# Side-chain replacements in a minibinder for 6-carboxytetrahydropterin synthase

The target is 6-carboxytetrahydropterin synthase from Algoriphagus.

Target sequence: MISLTKKIEFEAAHRLSNYQGSCSEIHGHTYKLAATVGGMIDPDTDMILDFKTLKSILQLSVLDPLDHALILKENPENRRIFSAYTGKITWMQSEPTSERMIEWMAKKITALLPSTIELIELHLHETSGSFTTWKNIRG

Starting binder: DFFRPFRFKIGNYSYTVIVQAKENKDGTYDAEFYFFRHDRDGRVEPITLPSVARRRLDRPARSRAEAEAASRDLLREALR

Structure prediction before any mutation:
Amino acid sequence: MISLTKKIEFEAAHRLSNYQGSCSEIHGHTYKLAATVGGMIDPDTDMILDFKTLKSILQLSVLDPLDHALILKENPENRRIFSAYTGKITWMQSEPTSERMIEWMAKKITALLPSTIELIELHLHETSGSFTTWKNIRG
Amino acid sequence: DFFRPFRFKIGNYSYTVIVQAKENKDGTYDAEFYFFRHDRDGRVEPITLPSVARRRLDRPARSRAEAEAASRDLLREALR
Repeated sequence: MISLTKKIEFEAAHRLSNYQGSCSEIHGHTYKLAATVGGMIDPDTDMILDFKTLKSILQLSVLDPLDHALILKENPENRRIFSAYTGKITWMQSEPTSERMIEWMAKKITALLPSTIELIELHLHETSGSFTTWKNIRG
Repeated sequence: DFFRPFRFKIGNYSYTVIVQAKENKDGTYDAEFYFFRHDRDGRVEPITLPSVARRRLDRPARSRAEAEAASRDLLREALR
């Protein structure tokens, strides 16, 4: 099976509001995401998907909402703490753990992909030594 | 432009300063700073400087490193 992978990076900060100790502090990371898609080769273009189009999809679905953003669970505590913050905030329905962020990304990317193209796999690096993997259940 | 949370330990508390900086055409940075204190249970509270809800530099920083260094100095000033 032939697939395409595009890598992007973004800087963001987050906190986990229902934890004790350093996990609930505000942490910043340079996130690195590798997104892998697949589909049938289009006989008119001889491509599965133009890399320029894939780049644009990742820009709209991931970079635009998350780059230079503070990523927070939507709850009254975070709304109060960050009420005076005027930078970009992206609110999530869950704590922004690597696991929940990668699920969030998969949903946003899939929503923008052409119906003939599947998201196969995501790799999200929060640090150089660890990463989270999301795989499509058919893969 | 750049976006960076910096963490500091001062006395018995941990602090975060979020720096948002926009790069000017001449390569200097207009930076804004947001200050937070972390207690021992991990609770976060904003710190408001006496004169503003957030702190800005009087003049643009000459480099990214200068904007980063200012975060510690401004935090110490906010705690006095």

All structures here are models, so every effect on binding is a prediction and not a measurement.

1. The first variant makes P5→V and H38→Q in the binder. P5, on strand 1, rests against target A13 and G28, and H38, on strand 3, against target E25 and I26. Computed binding goes up, and this variant becomes the running best. V5 keeps G28, Q38 keeps E25, and binder I18 now reaches target L70. Valine suits a strand better than proline does, which may help, though either replacement could be responsible.

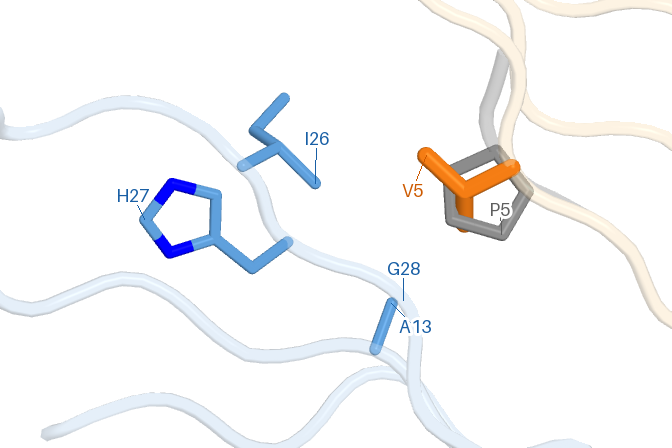
P5→V beside target A13, I26, H27 and G28, with the old side chain in gray, the new one in orange and target residues in blue. The close-ups each come from a single predicted structure, whose polar contacts are dashed; the description keeps to bonds found in a majority of the models.

2. Next come T16→A, Q20→T and R37→H. On binder strand 2, T16 lies against target I26 and Q20 hydrogen-bonds to target Y85; R37 has no lasting partner on the target. Predicted affinity is essentially unchanged, and the running best stands. A16 still meets I26, while the shorter T20 only grazes Y85. Binder V5 adds contacts with target I26 and H27, possibly offsetting the lost hydrogen bond.

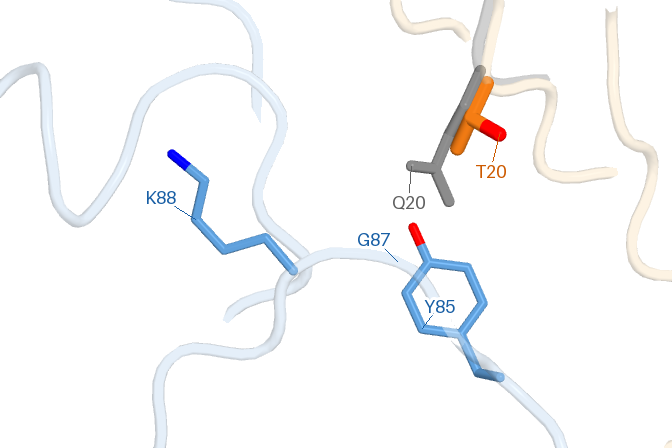
Q20→T near target Y85, G87 and K88.

3. Binder strand 1 receives F3→T, R4→M and R7→Q. F3 nestles among target E11, A12, A13, H68 and A69. R4 brushes target E11, and R7 forms a salt bridge with target E25 and a hydrogen bond to H27. The variant is a poorer predicted binder and is set aside. T3 hydrogen-bonds to E11 and H68, M4 makes no stable contact, and Q7 bonds to the backbone of target I26. Small polar contacts probably cannot replace the broad packing of a phenyl ring, although the lost arginines may also matter.

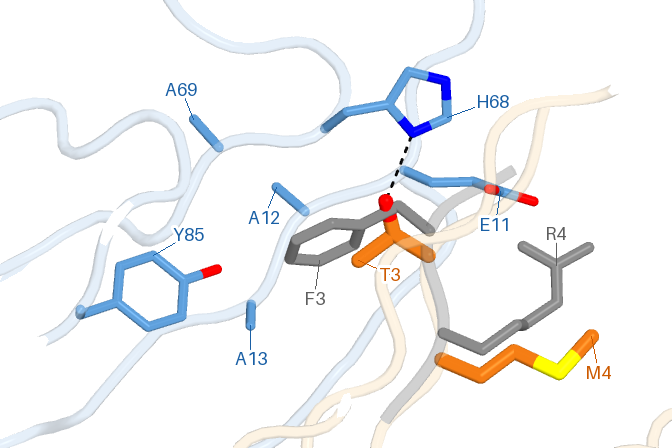
F3→T and R4→M with target E11, A12, A13, H68, A69 and Y85.

4. This variant combines F2→Y, T16→A and F35→L. Binder F2 skims target H68, T16 contacts target I26, and F35, on strand 3, does not engage the target. The modelled interface improves, and all three replacements enter the running best. Their own contacts stay much the same. Elsewhere, binder V5 gains target I26 and H27, and binder R40 forms a backbone hydrogen bond with target G21, while binder G42 loses its bond to target S24. V5 made the same gains in variant 2, so alanine at 16 may give it room, but that alone does not explain the improvement.

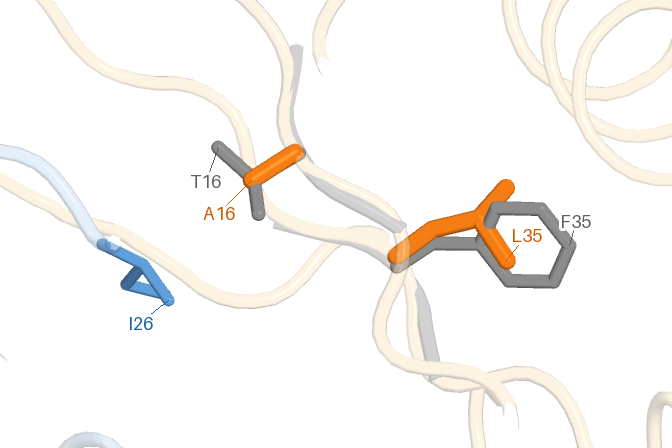
T16→A and F35→L, shown with target I26.

5. E32→D and F36→M both fall on binder strand 3. E32 is at the edge of contact with target T86, and F36 sits against the hydrophobic target residues I26, I81 and F82. Predicted affinity decreases sharply, so neither is kept. M36 misses I81, D32 has no stable target contact, and the hydrogen bond from binder Q20 to target Y85 disappears. Flexible methionine likely fills this patch less well than a flat ring, though shortening residue 32 may contribute.

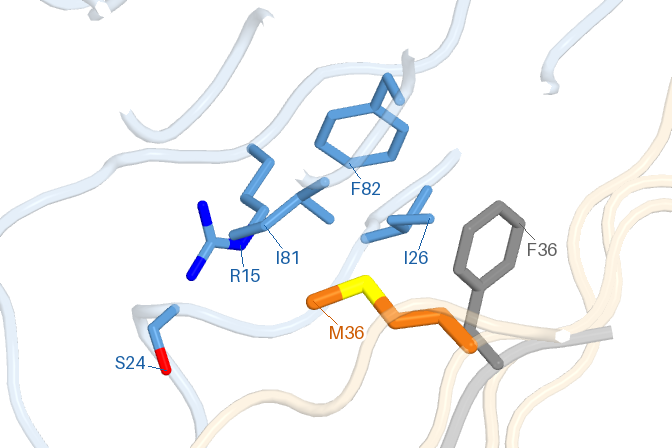
F36→M among target R15, S24, I26, I81 and F82.

6. The replacements are F3→Y, V5→T and F36→D. Binder F3 occupies the target patch around A12, A13 and H68, V5 lies along target I26, H27 and G28, and F36 covers target I26, I81 and F82. The variant underperforms in silico by a wide margin and is dropped. The model finds no reliable placement for it, so no new contacts can be described. Each replacement adds polarity at a packing position, and burying aspartate's charge is plausibly the most costly.

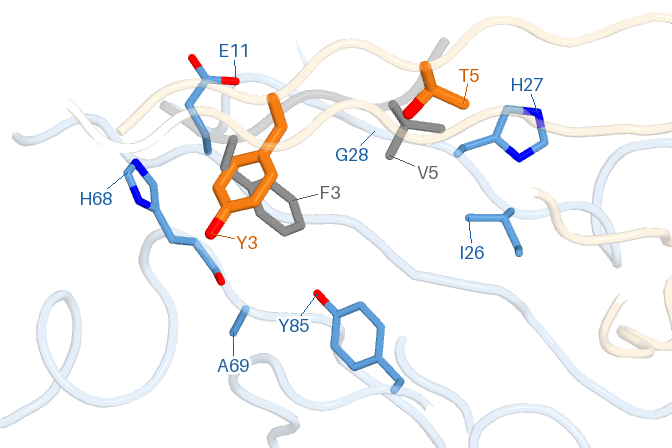
F3→Y and V5→T, with the variant overlaid on the earlier design's pose, near target E11, I26, H27, G28, H68, A69 and Y85.

7. Here the binder takes R7→N, Y13→E and Q20→T. R7 pairs with target E25 and both packs against and hydrogen-bonds to H27. Y13, on strand 2, has no regular target contact, and Q20 hydrogen-bonds to target Y85. Computed binding holds about level, leaving the running best in place. N7 bonds to the backbone of target I26, T20 leans on Y85, and E13 remains unengaged. The original polar contacts appear to be replaceable.

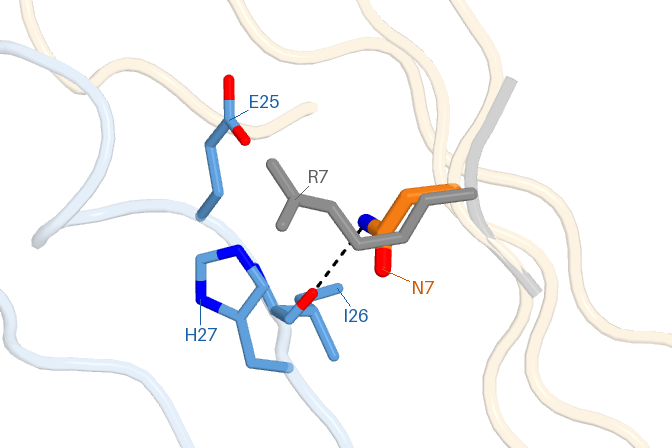
R7→N beside target E25, I26 and H27.

8. R7→N and Q20→T are now joined by E32→K. The binder's R7 engages target E25 and H27, its Q20 bonds to Y85, and its E32 lightly touches T86. Computed binding goes down, and the variant is not retained. N7 again bonds to the target I26 backbone, while T20 and K32 only graze Y85 and T86. Binder Q38 trades its hydrogen bond to I26 for bonds to target G21, S24 and E25, and binder R40 releases G21. Comparison with variant 7 points to the charge reversal at 32, although the two also differ at position 13.

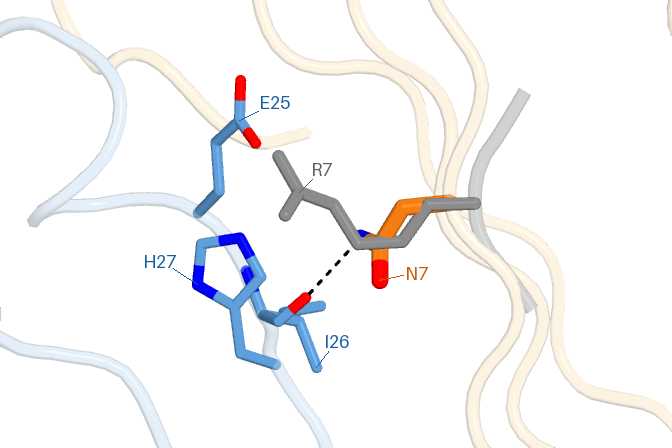
R7→N with target E25, I26 and H27.

9. This variant pairs S14→P with Y34→L. Binder S14, on strand 2, just reaches target E25, while Y34, on strand 3, lies against target Y85 and hydrogen-bonds to T86. The modelled interface deteriorates greatly, and the running best is unchanged. P14 packs against E25. L34 retains Y85 but has no hydroxyl for T86, which bonds to binder E32 instead. Binder I18, Q20 and F36 lose target L70, Y85 and I81, respectively. Removing the tyrosine may loosen this region, and proline may also distort its strand.

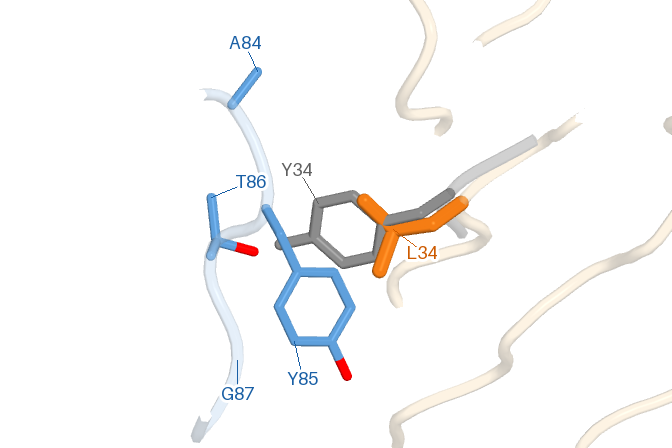
Y34→L next to target A84, Y85, T86 and G87.

10. The binder receives R4→P and Y34→W. R4 forms a salt bridge with target E11 in the running best, and Y34 contacts target Y85 and T86. The result is a much poorer predicted binder, which is discarded. P4 loses the salt bridge, and the adjacent V5 slips off target I26 and H27. W34 spreads over target A84, Y85 and T86 without the hydrogen bond. A larger ring may be no substitute for tyrosine's hydroxyl, but proline in strand 1 could equally explain the loss.

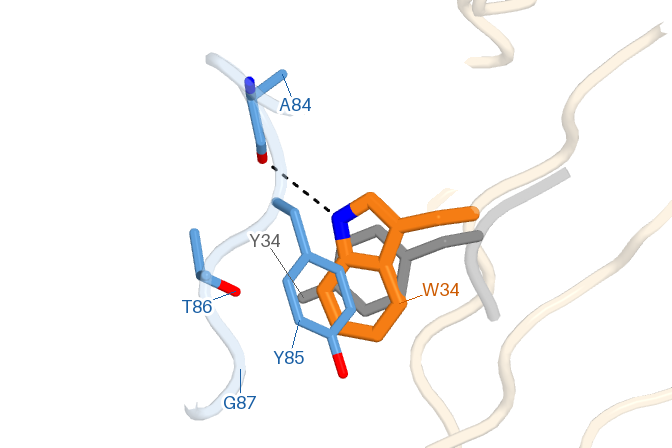
Y34→W against target A84, Y85, T86 and G87.

11. R7→Y is combined with the loop replacements R40→N and D41→V. Binder R7 contacts target E25 and H27, R40 has a backbone hydrogen bond with target G21, and D41 skirts target Y19 and Q20. Predicted affinity hardly moves, and the replacements are not carried forward. Y7 hydrogen-bonds to the backbone of target G28, while N40 and V41 make only glancing contacts. As in variant 7, a bond to the target backbone may compensate for the lost salt bridge.

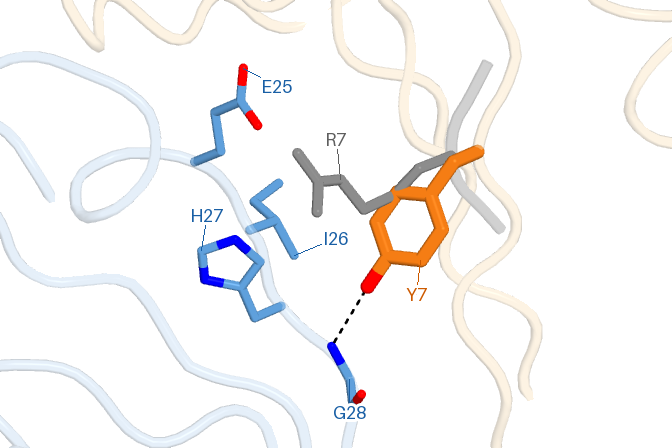
R7→Y near target E25, I26, H27 and G28.

12. Q38→H restores the starting residue and is accompanied by V44→D. Binder Q38 touches target E25 and hydrogen-bonds to the I26 backbone; V44, on strand 4, rests on target R15 and I81. Computed binding goes down steeply, and both are rejected. The binder shifts position, H38 keeps only E25, and D44 has no stable target contact. Binder V5 and I18 both leave I26. Although aspartate could in principle pair with R15, its charge probably suits the neighboring I81 poorly.

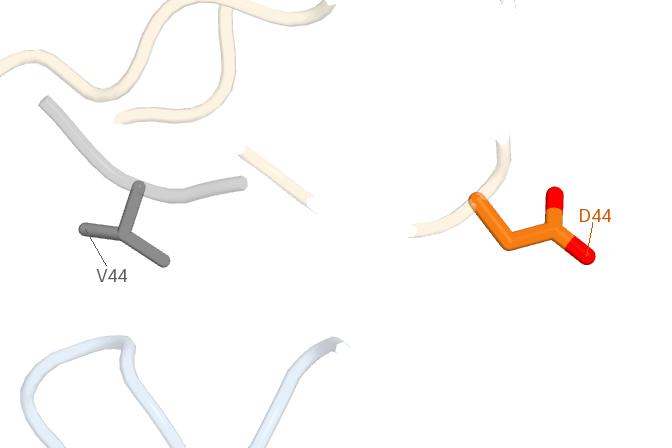
V44→D, with the earlier binder overlaid on the new pose and no target residue near enough to draw.

13. Y34→V and F36→M remove two aromatic rings from binder strand 3. Y34 contacts target Y85 and T86, and F36 contacts target I26, I81 and F82. The modelled interface deteriorates severely, so the running best remains. V34 holds only Y85 and M36 only I26, and binder Q20 loses its hydrogen bond to Y85. Together with variants 5 and 9, this suggests that nonpolar character alone is not enough at these positions.

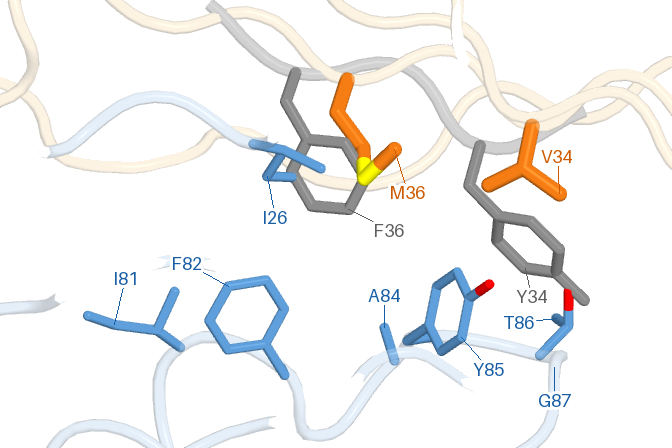
Y34→V and F36→M with target I26, I81, F82, A84, Y85, T86 and G87.

14. This variant carries D1→Y and V44→W. D1, at the binder's N terminus, brushes target H68, and V44 sits against target R15 and I81. Predicted affinity decreases substantially, and neither is adopted. Y1 packs against H68. W44 keeps valine's partners, reaches target E25 and I26, and hydrogen-bonds to the S24 backbone. However, binder V5 and R7 stop packing against target H27, and Q38 leaves E25. The bulky indole may gain its contacts by crowding the surrounding interface.

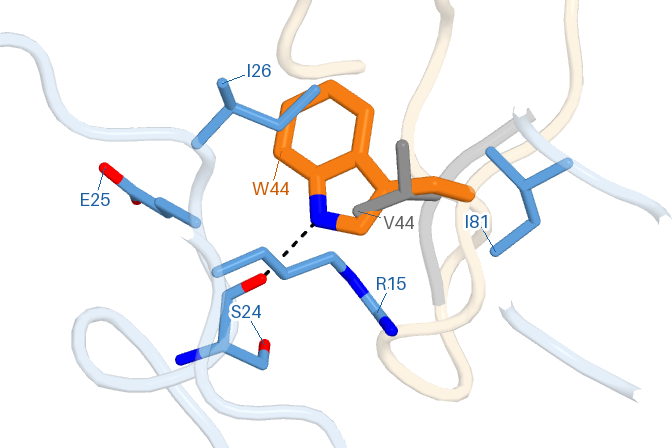
V44→W among target R15, S24, E25, I26 and I81.

15. The next pair is F3→W and I18→M. Binder F3 covers target E11, A12, A13, H68 and A69, while I18, on strand 2, touches target I26, L70 and Y85. In silico, the variant underperforms heavily and is set aside. W3 gains a hydrogen bond to Y85 but loses A69, and M18 loses I26. Binder R4 also parts from target E11, and V5 from I26 and H27. The larger ring may displace strand 1, and methionine may fit less snugly than branched isoleucine.

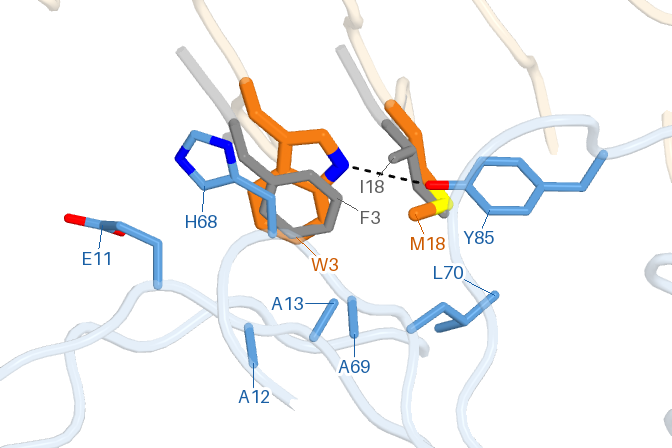
F3→W and I18→M beside target E11, A12, A13, H68, A69, L70 and Y85.

16. V52→N and A61→I alter binder loop residues that have no lasting contact with the target. The variant outperforms the running best in silico and takes its place. Neither new side chain engages the target, but binder E32 now hydrogen-bonds to target T86, and Y34 adds a bond to the T86 backbone. An indirect effect on the binder's fold is possible; the contacts do not reveal how it arises.

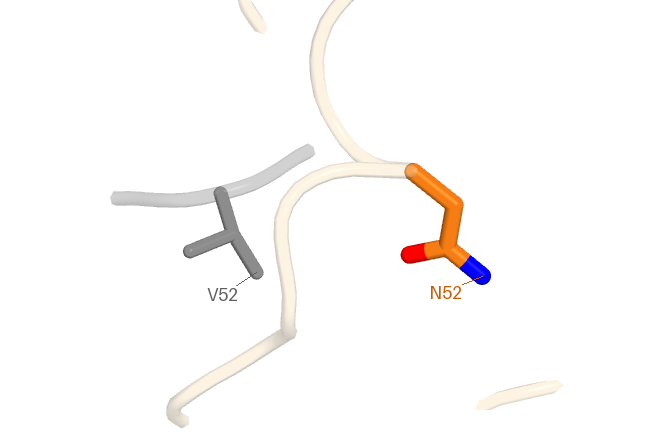
V52→N, with the earlier binder overlaid on the new pose and no target residue within drawing distance.

17. The binder takes G11→R in a loop, R55→A on strand 5 and R64→E in its helix. None of the original residues contacts the target consistently. Computed binding stays about the same, and the running best is retained. The new side chains also stay off the interface, which probably explains why their altered charges are tolerated.

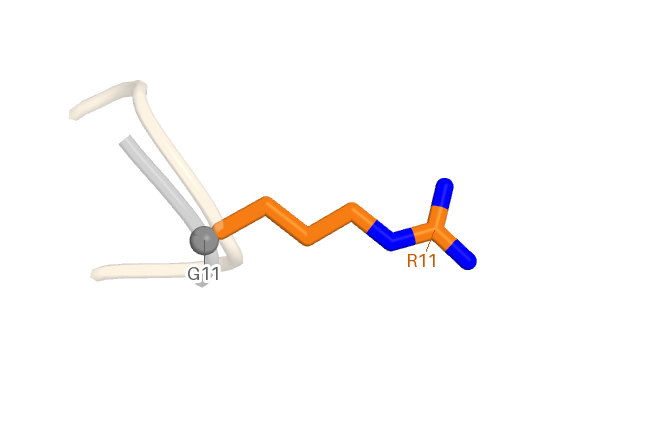
G11→R, with no target residue close enough to show.

The best design overall is variant 16, which carries F2→Y, P5→V, T16→A, F35→L, H38→Q, V52→N and A61→I. It is a far better predicted binder than the starting design, and its interface is modelled with confidence.

Final binder: DYFRVFRFKIGNYSYAVIVQAKENKDGTYDAEFYLFRQDRDGRVEPITLPSNARRRLDRPIRSRAEAEAASRDLLREALR

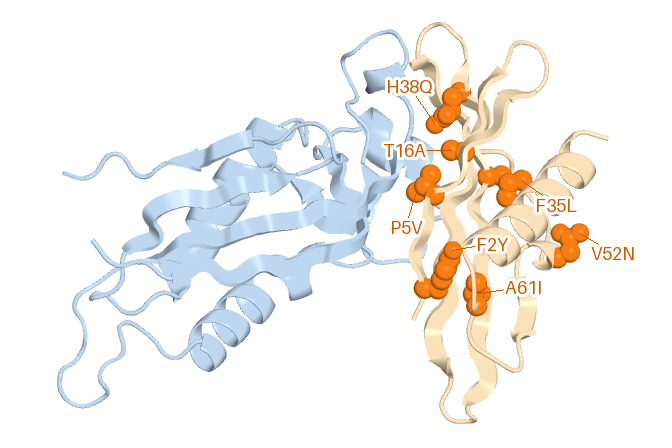
The final complex, with the target in pale blue, the binder in pale orange and side chains that differ from the start as orange spheres.

Against this target, the predictions favor binder strands bearing closely fitted hydrophobic side chains, although most of the evidence comes from combined replacements. Phenylalanine is preferred at binder position 3, against target A12, A13, H68 and A69, and at 36, against target I26, I81 and F82. Position 34 favors tyrosine, whose ring meets target Y85 while its hydroxyl can bond to T86. Compact nonpolar residues complete the packing: binder V5, A16 and I18 around target I26, and binder V44 and P46 against target I81.

In the favored arrangement, polar contacts border this core, with binder R4 at target E11, E32 at T86, Q38 at the I26 backbone and E45 at R80. Binder positions 7 and 20 tolerate some alternatives, with no predicted gain. The models argue against aspartate at 36 or 44, tryptophan at 3, 34 or 44, loss of the rings at 3, 34 or 36, lysine at 32, and proline within strands 1 and 2. They favor preserving the fit of the whole interface over adding contacts to any single side chain.